Engineer: A histidine sits on a helix at this site, with alanines, a methionine and an arginine nearby. The target is a YheC/YheD family protein from Paenibacillus, and the binder is a nanobody, numbered sequentially along its chain.

Target: MKSGKKRRHRISDKWAKTNALLGDKGLRLYIPQTRRFSQYTLRSMLEAYGMVYVKPVRGSLGRGVMRVEREAGGGYAYQLGSNRRSFGSFDACHLAIKRDIAGKSYLVQRGIHLLKYEGRAFDLRVVVQKSPSGGFEATGTVARVSYPGKIVTNGSQGGTILPADQVLQPHVGSGQKDAMIAHLERIGIQTIRQLRRRYPGMVEIGLDIAIDSQLRPWILEVNTTPDHCPFAILQDQTMIRRIIHYGRQYGVTYRLNCNKAKTVL

Starting nanobody: EVQLVESGGGLVQAGGSLRLFCAASGFTFSDYGMAWLRQAPGKRREWVAYIFYGIGPFYAKSVKDRFTISRDNAKNTVSLQMNSLKPEDTAIYFCAKYPYFKPNNGLSWGQGTQVTVSS

Predicted structure:
Amino acid sequence: MKSGKKRRHRISDKWAKTNALLGDKGLRLYIPQTRRFSQYTLRSMLEAYGMVYVKPVRGSLGRGVMRVEREAGGGYAYQLGSNRRSFGSFDACHLAIKRDIAGKSYLVQRGIHLLKYEGRAFDLRVVVQKSPSGGFEATGTVARVSYPGKIVTNGSQGGTILPADQVLQPHVGSGQKDAMIAHLERIGIQTIRQLRRRYPGMVEIGLDIAIDSQLRPWILEVNTTPDHCPFAILQDQTMIRRIIHYGRQYGVTYRLNCNKAKTVL
Amino acid sequence: EVQLVESGGGLVQAGGSLRLFCAASGFTFSDYGMAWLRQAPGKRREWVAYIFYGIGPFYAKSVKDRFTISRDNAKNTVSLQMNSLKPEDTAIYFCAKYPYFKPNNGLSWGQGTQVTVSS
């Protein structure tokens, strides 16, 4: 029976969420530079960073996300889905992107070169929930390893789900992977506290966090109605049981139909 | 060259307090997190507290509410206030730069400072 169950707060506007987080001086250090899409912001951010993501203000499942980069030979390229196009000039690349945008609102975000596990890029999903004891707790952290050729890592795009410590160990060693996970968990808890200043009913989030080659974390996205299936398909069921238990305490029952991701590369 | 020098250790009775200090040099201090770790006799080195860049401190369960990590970016120092000390807190305490916390990549922490808590 659905009556009497609390609905999760869905906030789809990525620009509004980014601006809310930028109000916290500490969290700013973990947010890749993000600006509204324009010819000027695309050019200036490509000059500064070499690679950027052009993504819709509203959307889900990685739809409409473009990776845009300067090429070593002086040209430009962008990839939308599995289709990569190259251009000899910025103006030609910009016009092609503008056609694909089709007048919708987009953002330009600094591209983060993701760490790799066995040759494949990954990011980390961190879930933060209202605790039965009244605060907020990180209840799960898991790695999402990209499918070859994809520019996004989420499981709905055919990625592979692995334990976070397994993918982190080659980069930080067994003695330091716990510190990295704790770092990501602290970022997550501060993130939901900051979002609640604008969205006071929020009880859970899922953060998509990249780690770069300097081992610095970056918040790529904050999902306000996260899909918990990545935790349900892991061999170790401890995190998904905790996630479900916490959700029940604030009246949420999850529908876990987990048929898009796998746990083997 | 990264250098980390710990100080402030000593002998203290159970229930007492100590304050440890770490002077850091050889890197841009404000761009990195800092940590305290400890190693008791016969045990592996374990983390005690982190203070991440831009994000507040995080503590091991065994020391939470008794220990306080803080940093001074102007002086390039990190400190650990240790209150309500217990005999099981007896260890060598090390200061470390985070996230380049790799033992085999040169000195990742200092020489350490001994803390001994008598019952």
């Amino acid at each position: 029976m659905k009556s009497g169950k609390k609905r999760r707060h869905r906030i789809s506007d990525k620009w509004a969420k980014t601006n809310a987080l930028l109000g916290d001086k500490g969290l700013r250090l973990y947010i890749p530079q993000t600006r509204r899409f324009s010819q000027y912001t695309l050019r200036s951010m490509l000059e500064a960073y070499g690679m950027v993501y052009v993504k819709p203000v509203r959307g889900s499942l990685g739809r409409g996300v473009m990776r845009v980069e300067r090429e070593a030979g002086g040209g430009y390229a962008y990839q939308l889905g599995s289709n990569r196009r190259s251009f000899g000039s910025f103006d030609a690349c910009h016009l092609a992107i503008k056609r694909d945008i089709a007048g919708k609102s987009y953002l330009v975000q600094r591209g983060i070169h993701l760490l790799k596990y066995e040759g494949r890029a990954f990011d980390l999903r961190v879930v933060v929930q209202k605790s039965p004891s009244g605060g907020f707790e990180a209840t799960g952290t898991v790695a999402r390893v990209s499918y070859p050729g994809k520019i996004v890592t989420n499981g709905s795009q055919g990625g592979t789900i692995l334990p976070a410590d397994q993918v982190l160990q080659p980069h930080v060693g067994s003695g330091q992977k716990d510190a990295m996970i704790a770092h990501l968990e602290r970022i997550g808890i501060q993130t939901i506290r900051q979002l609640r200043r604008r969205y006071p009913g929020m009880v859970e989030i899922g953060l998509d966090i990249a780690i770069d080659s300097q081992l610095r974390p970056w918040i790529l996205e904050v999902n306000t109605t996260p899909d918990h299936c990545p935790f349900a398909i892991l061999q170790d069921q401890t995190m998904i049981r905790r996630i479900i238990h916490y959700g029940r305490q604030y009246g949420v029952t999850y529908r876990l139909n987990c048929n898009k991701a796998k746990t083997v590369l | 060259e990264v250098q980390l020098v710990e100080s402030g250790g000593g002998l203290v009775q159970a229930g007492g307090s100590l304050r440890l200090f770490c002077a850091a040099s050889g890197f841009t201090f404000s761009d990195y997190g800092m940590a305290w770790l400890r190693q008791a006799p016969g045990k592996r080195r374990e983390w005690v507290a982190y203070i991440f860049y831009g994000i507040g401190p995080f503590y091991a369960k065994s020391v939470k509410d008794r220990f306080t990590i803080s940093r001074d970016n102007a002086k390039n120092t990190v400190s650990l206030q240790m209150n309500s000390l217990k005999p099981e807190d007896t260890a060598i305490y090390f200061c470390a730069k985070y996230p380049y916390f790799k033992p085999n990549n040169g000195l990742s922490w200092g020489q350490g400072t001994q803390v001994t808590v008598s019952s």

Analyst: The structures and binding effects here may be plausible, but all are computed, not measured. The nanobody's CDR2 meets target Tyr30 and the helix bearing His183 and Arg186, while CDR3 reaches target His183 and Leu215.

Engineer: What does Gly54Tyr do in the nanobody's CDR2?

Analyst: Predicted binding is greatly reduced. Glycine only grazes target Gly26, Leu27, Leu29 and Gln190, and the variant has no reliable pose. There may be no room for a ring.

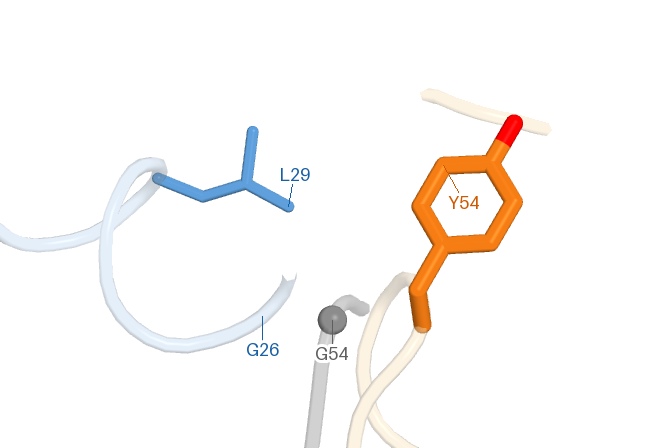
Gly54Tyr overlaid on the earlier pose near target Gly26 and Leu29, with old side chains gray, new ones orange and target residues blue. These views use one predicted model apiece and draw its polar contacts as dashes; the discussion ignores those that don't recur across predictions.

Engineer: And Tyr50Lys with Pro57Leu, both in CDR2?

Analyst: The modelled interface deteriorates sharply. Tyr50 rests against target Ala179, and Pro57's backbone hydrogen-bonds to target Arg186, whereas the variant cannot be placed with confidence. Lost ring packing or a looser loop could be responsible.

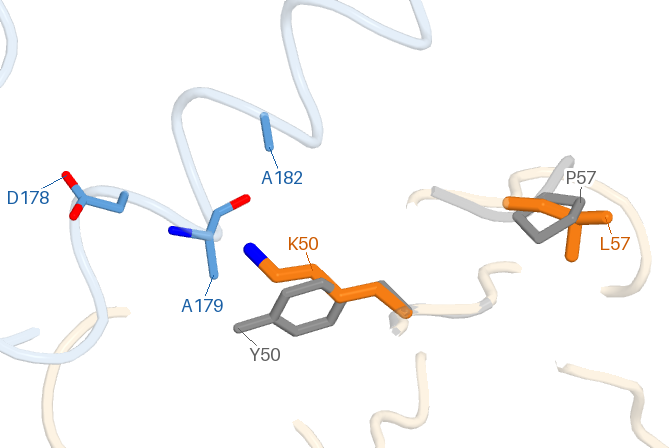
Tyr50Lys and Pro57Leu overlaid on the earlier pose, near target Asp178, Ala179 and Ala182.

Engineer: What about Tyr100Ala in CDR3?

Analyst: Predicted binding is much reduced, and the pose becomes uncertain. The tyrosine only brushes target Gln176, so its contacts don't explain the loss.

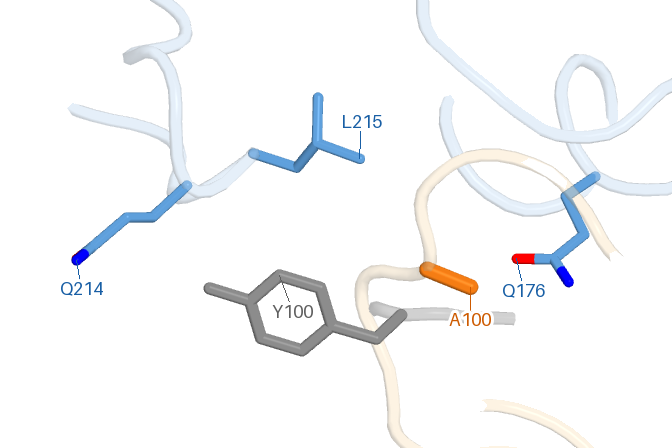
Tyr100Ala with target Gln176, Gln214 and Leu215.

Engineer: How do Tyr53Leu and Phe58Ile fare in CDR2?

Analyst: Predicted binding is greatly improved, making this the best design so far. Leu53 gives up tyrosine's packing against target Leu29, Tyr30 and His183 but keeps the backbone hydrogen bond to Tyr30. Ile58 retains target Ala182 and Arg186 and adds Ala179. Binder Gly54 gains a backbone hydrogen bond to target Gln190, though binder Tyr98 stops packing against His183. Smaller aliphatic side chains may let the loop settle, but neither change can be credited alone.

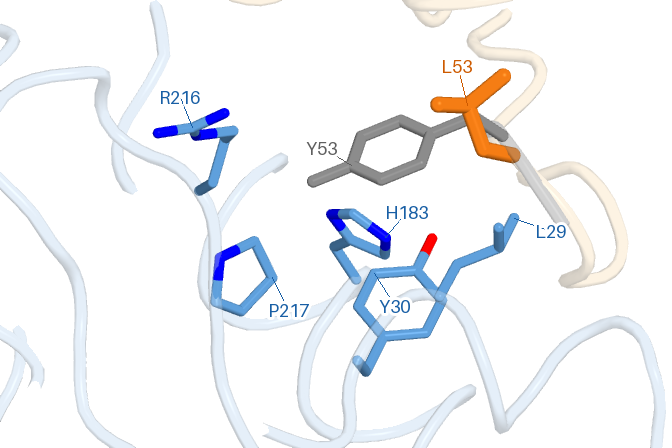
Tyr53Leu with target Leu29, Tyr30 and His183.

Engineer: Keeping both, what does Phe101Trp do in CDR3?

Analyst: Predicted binding is essentially unchanged, so phenylalanine stays. The larger ring trades target Ser213, Gln214 and Leu215 for His171, Val172 and Gly173, while binder Ile58 loses target Ala179. The gains and losses seem to cancel.

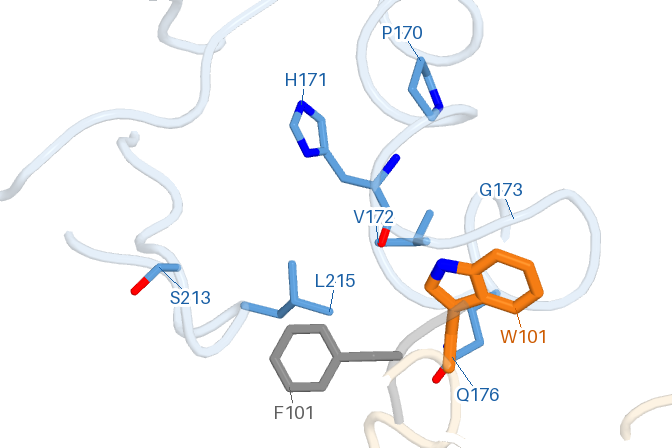
Phe101Trp with target His171, Val172, Gly173, Ser213 and Leu215.

Engineer: And Leu53Asp?

Analyst: The modelled interface deteriorates badly. The backbone hydrogen bond to target Tyr30 goes, and aspartate scarcely reaches Leu29 or Tyr30. Binder Tyr98 also loses its hydrogen bond to target His183. A charge is probably costly beside this hydrophobic patch.

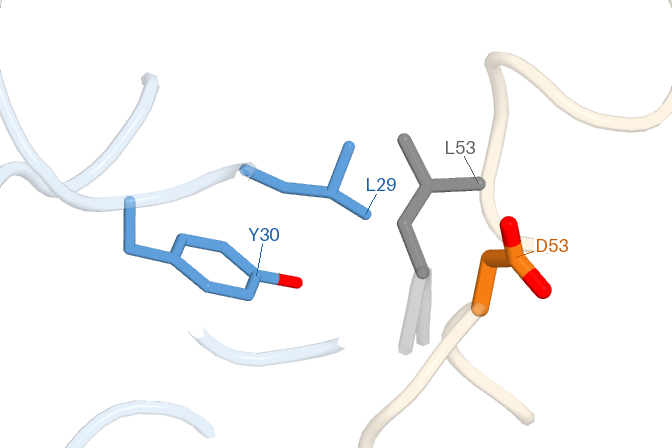
Leu53Asp with target Leu29 and Tyr30.

Engineer: What happens with Ile55His, in the same loop?

Analyst: There is a large reduction in predicted binding. Histidine keeps isoleucine's contacts with target Tyr30, Arg186, Ile187 and Gln190 and even hydrogen-bonds to Gln190, while binder Ile58 loses target Ala182. These contacts hardly explain the drop; perhaps burying a polar ring costs more than the bond repays.

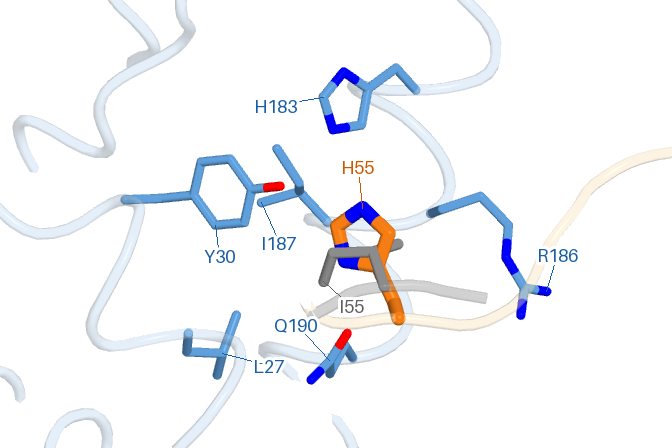
Ile55His with target Tyr30, Arg186, Ile187 and Gln190.

Engineer: This round pairs Phe52Ala in CDR2 with Tyr100Asn. What follows?

Analyst: Predicted binding is strongly reduced. Ala52 still touches target His183, as phenylalanine does. In the best design so far, Tyr100 has packing and a backbone hydrogen bond with target Gln176, but Asn100 holds no lasting contact. The pose moves, bringing binder framework residues Leu37 and Trp47 onto the helix, while binder Ile58 loses target Ala179 and Phe101 loses target Gln214.

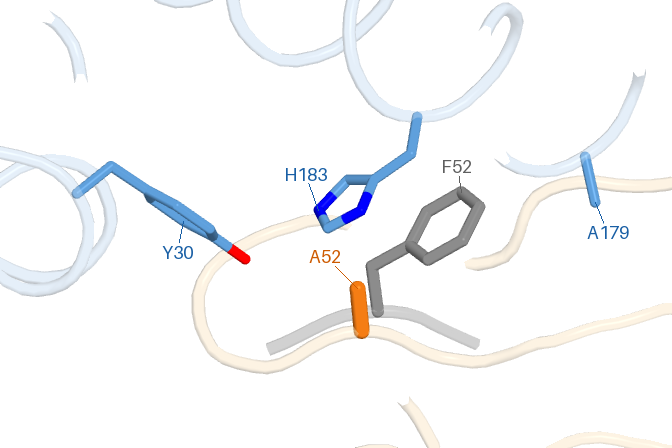
Phe52Ala in the paired variant, with target Tyr30, Ala179 and His183.

Engineer: And Leu53Asp with Tyr100Ala?

Analyst: The modelled interface deteriorates severely. Asp53 lies against target Leu29 without the backbone bond to Tyr30, and Ala100 only skims target Gln176. Binder Tyr98 gains packing with target His183, but binder Ile58 and Phe101 lose the same contacts as in the previous round. Each change is also unfavorable alone, so both may contribute.

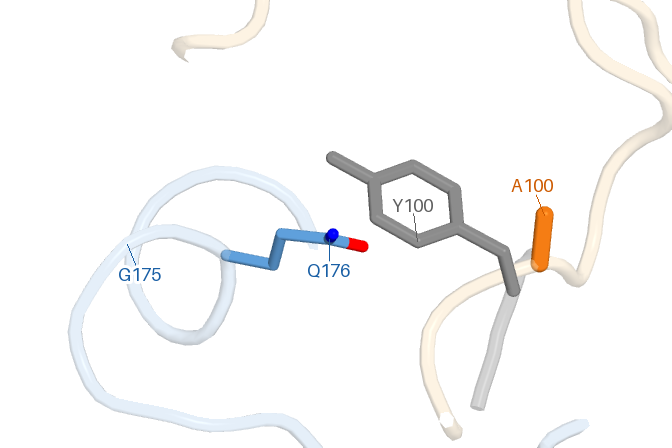
Tyr100Ala with target Gly175 and Gln176.

Engineer: What about Tyr98Leu with Pro99Ser in CDR3?

Analyst: Predicted binding is greatly reduced. Tyr98 lies against target Met180 and hydrogen-bonds to His183, and Pro99 meets target Leu215; neither replacement keeps a stable contact. The nanobody shifts, and its Tyr100 leaves target Gln176 for His183. The original pair may hold CDR3 in position.

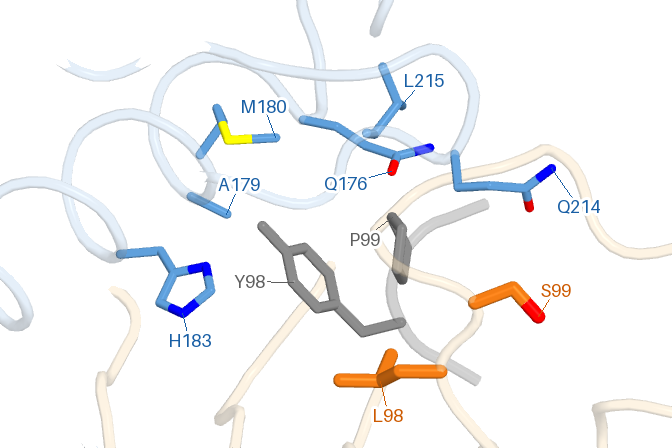
Tyr98Leu and Pro99Ser with target Gln176, Met180, His183 and Leu215.

Engineer: And Tyr98Lys alone?

Analyst: It reduces predicted binding. Lysine hydrogen-bonds to target Gln176 instead of engaging Met180 and His183. In the altered pose, binder Trp47, Tyr50 and Ile55 gain helix contacts, but Pro99 loses target Leu215 and Tyr100 loses target Gln176. Like leucine, lysine lacks the hydroxyl-bearing ring that seems to suit this spot.

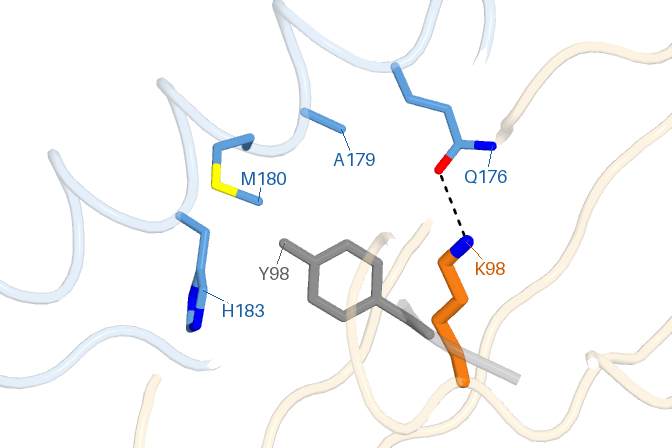
Tyr98Lys with target Gln176, Ala179, Met180 and His183.

Engineer: How does Phe52Ala fare by itself?

Analyst: The modelled interface deteriorates. Alanine still meets target His183, presumably covering less of it. Binder Trp47 and Tyr50 gain helix contacts, while Ile58 loses target Ala179 and Phe101 loses target Gln214. The setback is smaller than with Tyr100Asn included, suggesting that asparagine adds its own cost.

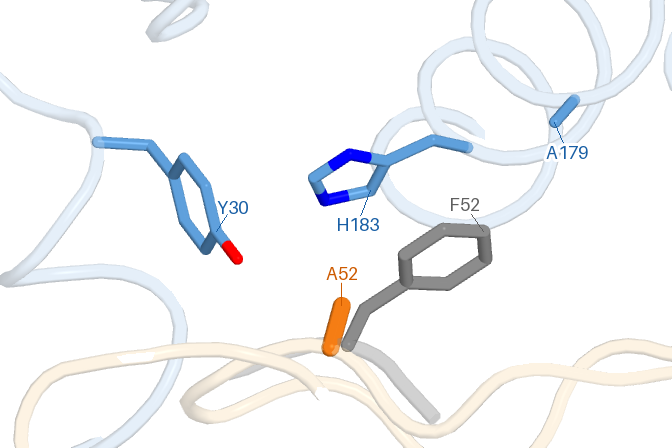
Phe52Ala with target Tyr30, Ala179 and His183.

Engineer: What does Tyr100Leu do?

Analyst: Predicted binding is improved, and the change is carried forward. Leucine keeps the packing and backbone hydrogen bond with target Gln176 and adds a backbone-to-backbone bond with target Gly173. Binder Tyr50 now lies against Gln176, and Tyr98 against target Ala179 and His183, though binder Ile58 loses Ala179. Leucine may let the backbone approach while supplying hydrophobic bulk that alanine and asparagine lack.

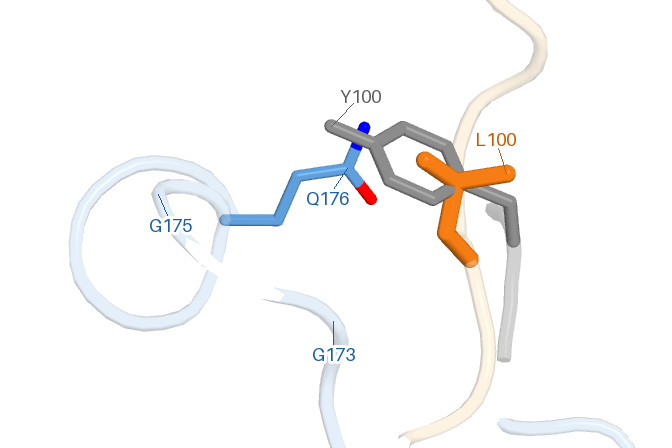
Tyr100Leu with target Gly173, Gly175 and Gln176.

Engineer: And Ile55Val?

Analyst: The modelled interface improves, so valine joins the best design so far. It keeps target Arg186, Ile187 and Gln190 and lets go of Tyr30. A lost contact doesn't explain a gain, but a compact nonpolar side chain may fit more easily than isoleucine or histidine.

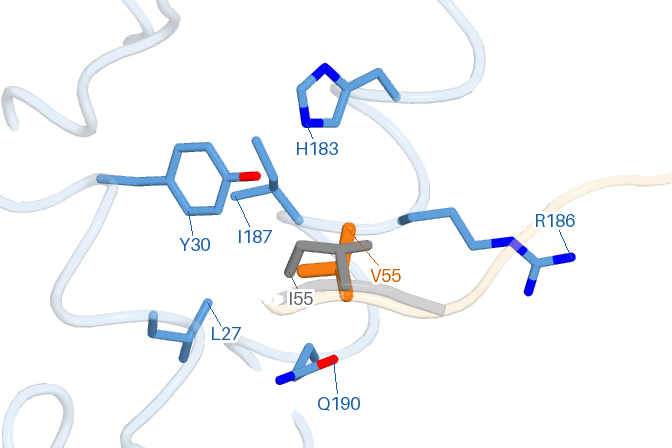
Ile55Val with target Tyr30, Arg186, Ile187 and Gln190.

Engineer: What about Val55Glu together with Lys102Ser in CDR3?

Analyst: Predicted binding is sharply reduced, with no dependable pose. Val55 sits against the target helix at Ile187. Lys102 runs along target Gln169 to Val172, hydrogen-bonding to the backbones of Gln169 and His171. Burying glutamate's charge, losing lysine's reach, or both could account for it.

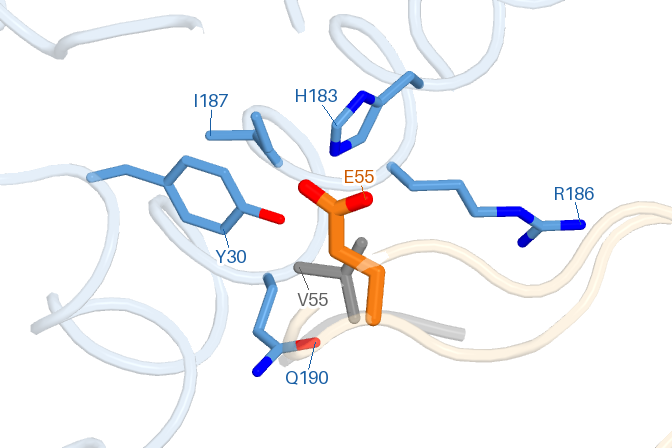
Val55Glu overlaid on the earlier pose, near target Tyr30, Arg186, Ile187 and Gln190.

Engineer: And Asn104Tyr, also in CDR3?

Analyst: That leaves predicted binding about unchanged, and asparagine stays. It only grazes target Ser174, and tyrosine finds no consistent partner, suggesting a peripheral position.

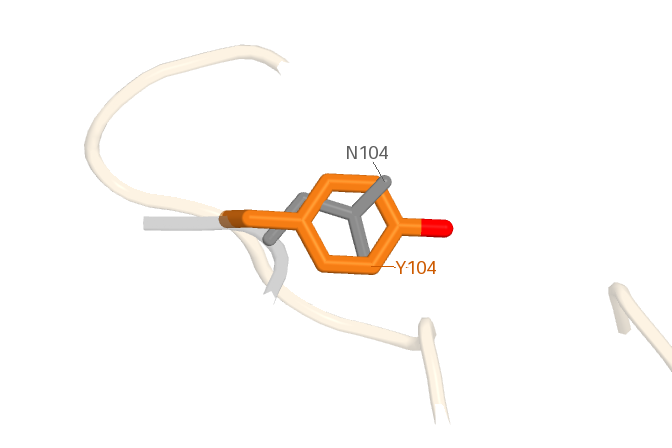
Asn104Tyr, with no target residue close enough to draw.

Engineer: Which design ranks highest overall?

Analyst: The one carrying Tyr53Leu, Ile55Val, Phe58Ile and Tyr100Leu. Its predicted binding is greatly improved over the start, and its interface is modelled with confidence.

Final nanobody: EVQLVESGGGLVQAGGSLRLFCAASGFTFSDYGMAWLRQAPGKRREWVAYIFLGVGPIYAKSVKDRFTISRDNAKNTVSLQMNSLKPEDTAIYFCAKYPLFKPNNGLSWGQGTQVTVSS

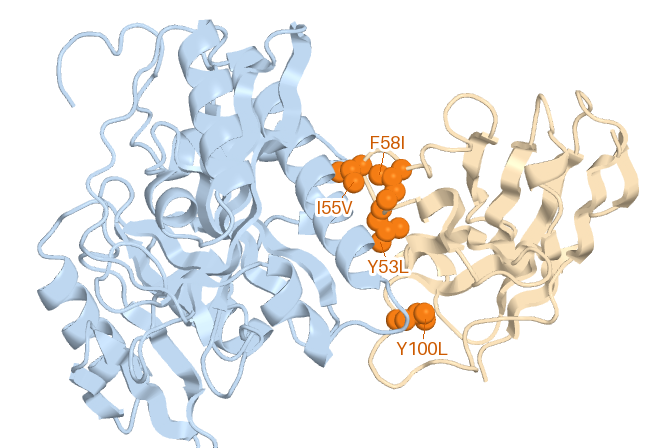
The final complex, with the target pale blue, the binder pale orange and side chains that differ from the start as orange spheres.

Engineer: What does this target want from a binder?

Analyst: The predictions favor aromatic binder residues Phe52 and Tyr98 against target His183, with aliphatic side chains around them: Val55 at target Ile187, Leu100 at target Gln176 and, judged as a pair, Leu53 and Ile58. They also favor backbone hydrogen bonds, from CDR2 to target Tyr30, Arg186 and Gln190, and from CDR3 to target His171, Gly173 and Gln176. Binder Tyr50, Pro57, Pro99 and Lys102 look worth keeping, though the evidence comes from paired changes. On the binder, the predictions argue against bulk at 54, a negative charge at 53, a polar ring at 55, lysine at 98, and alanine at 52 or 100.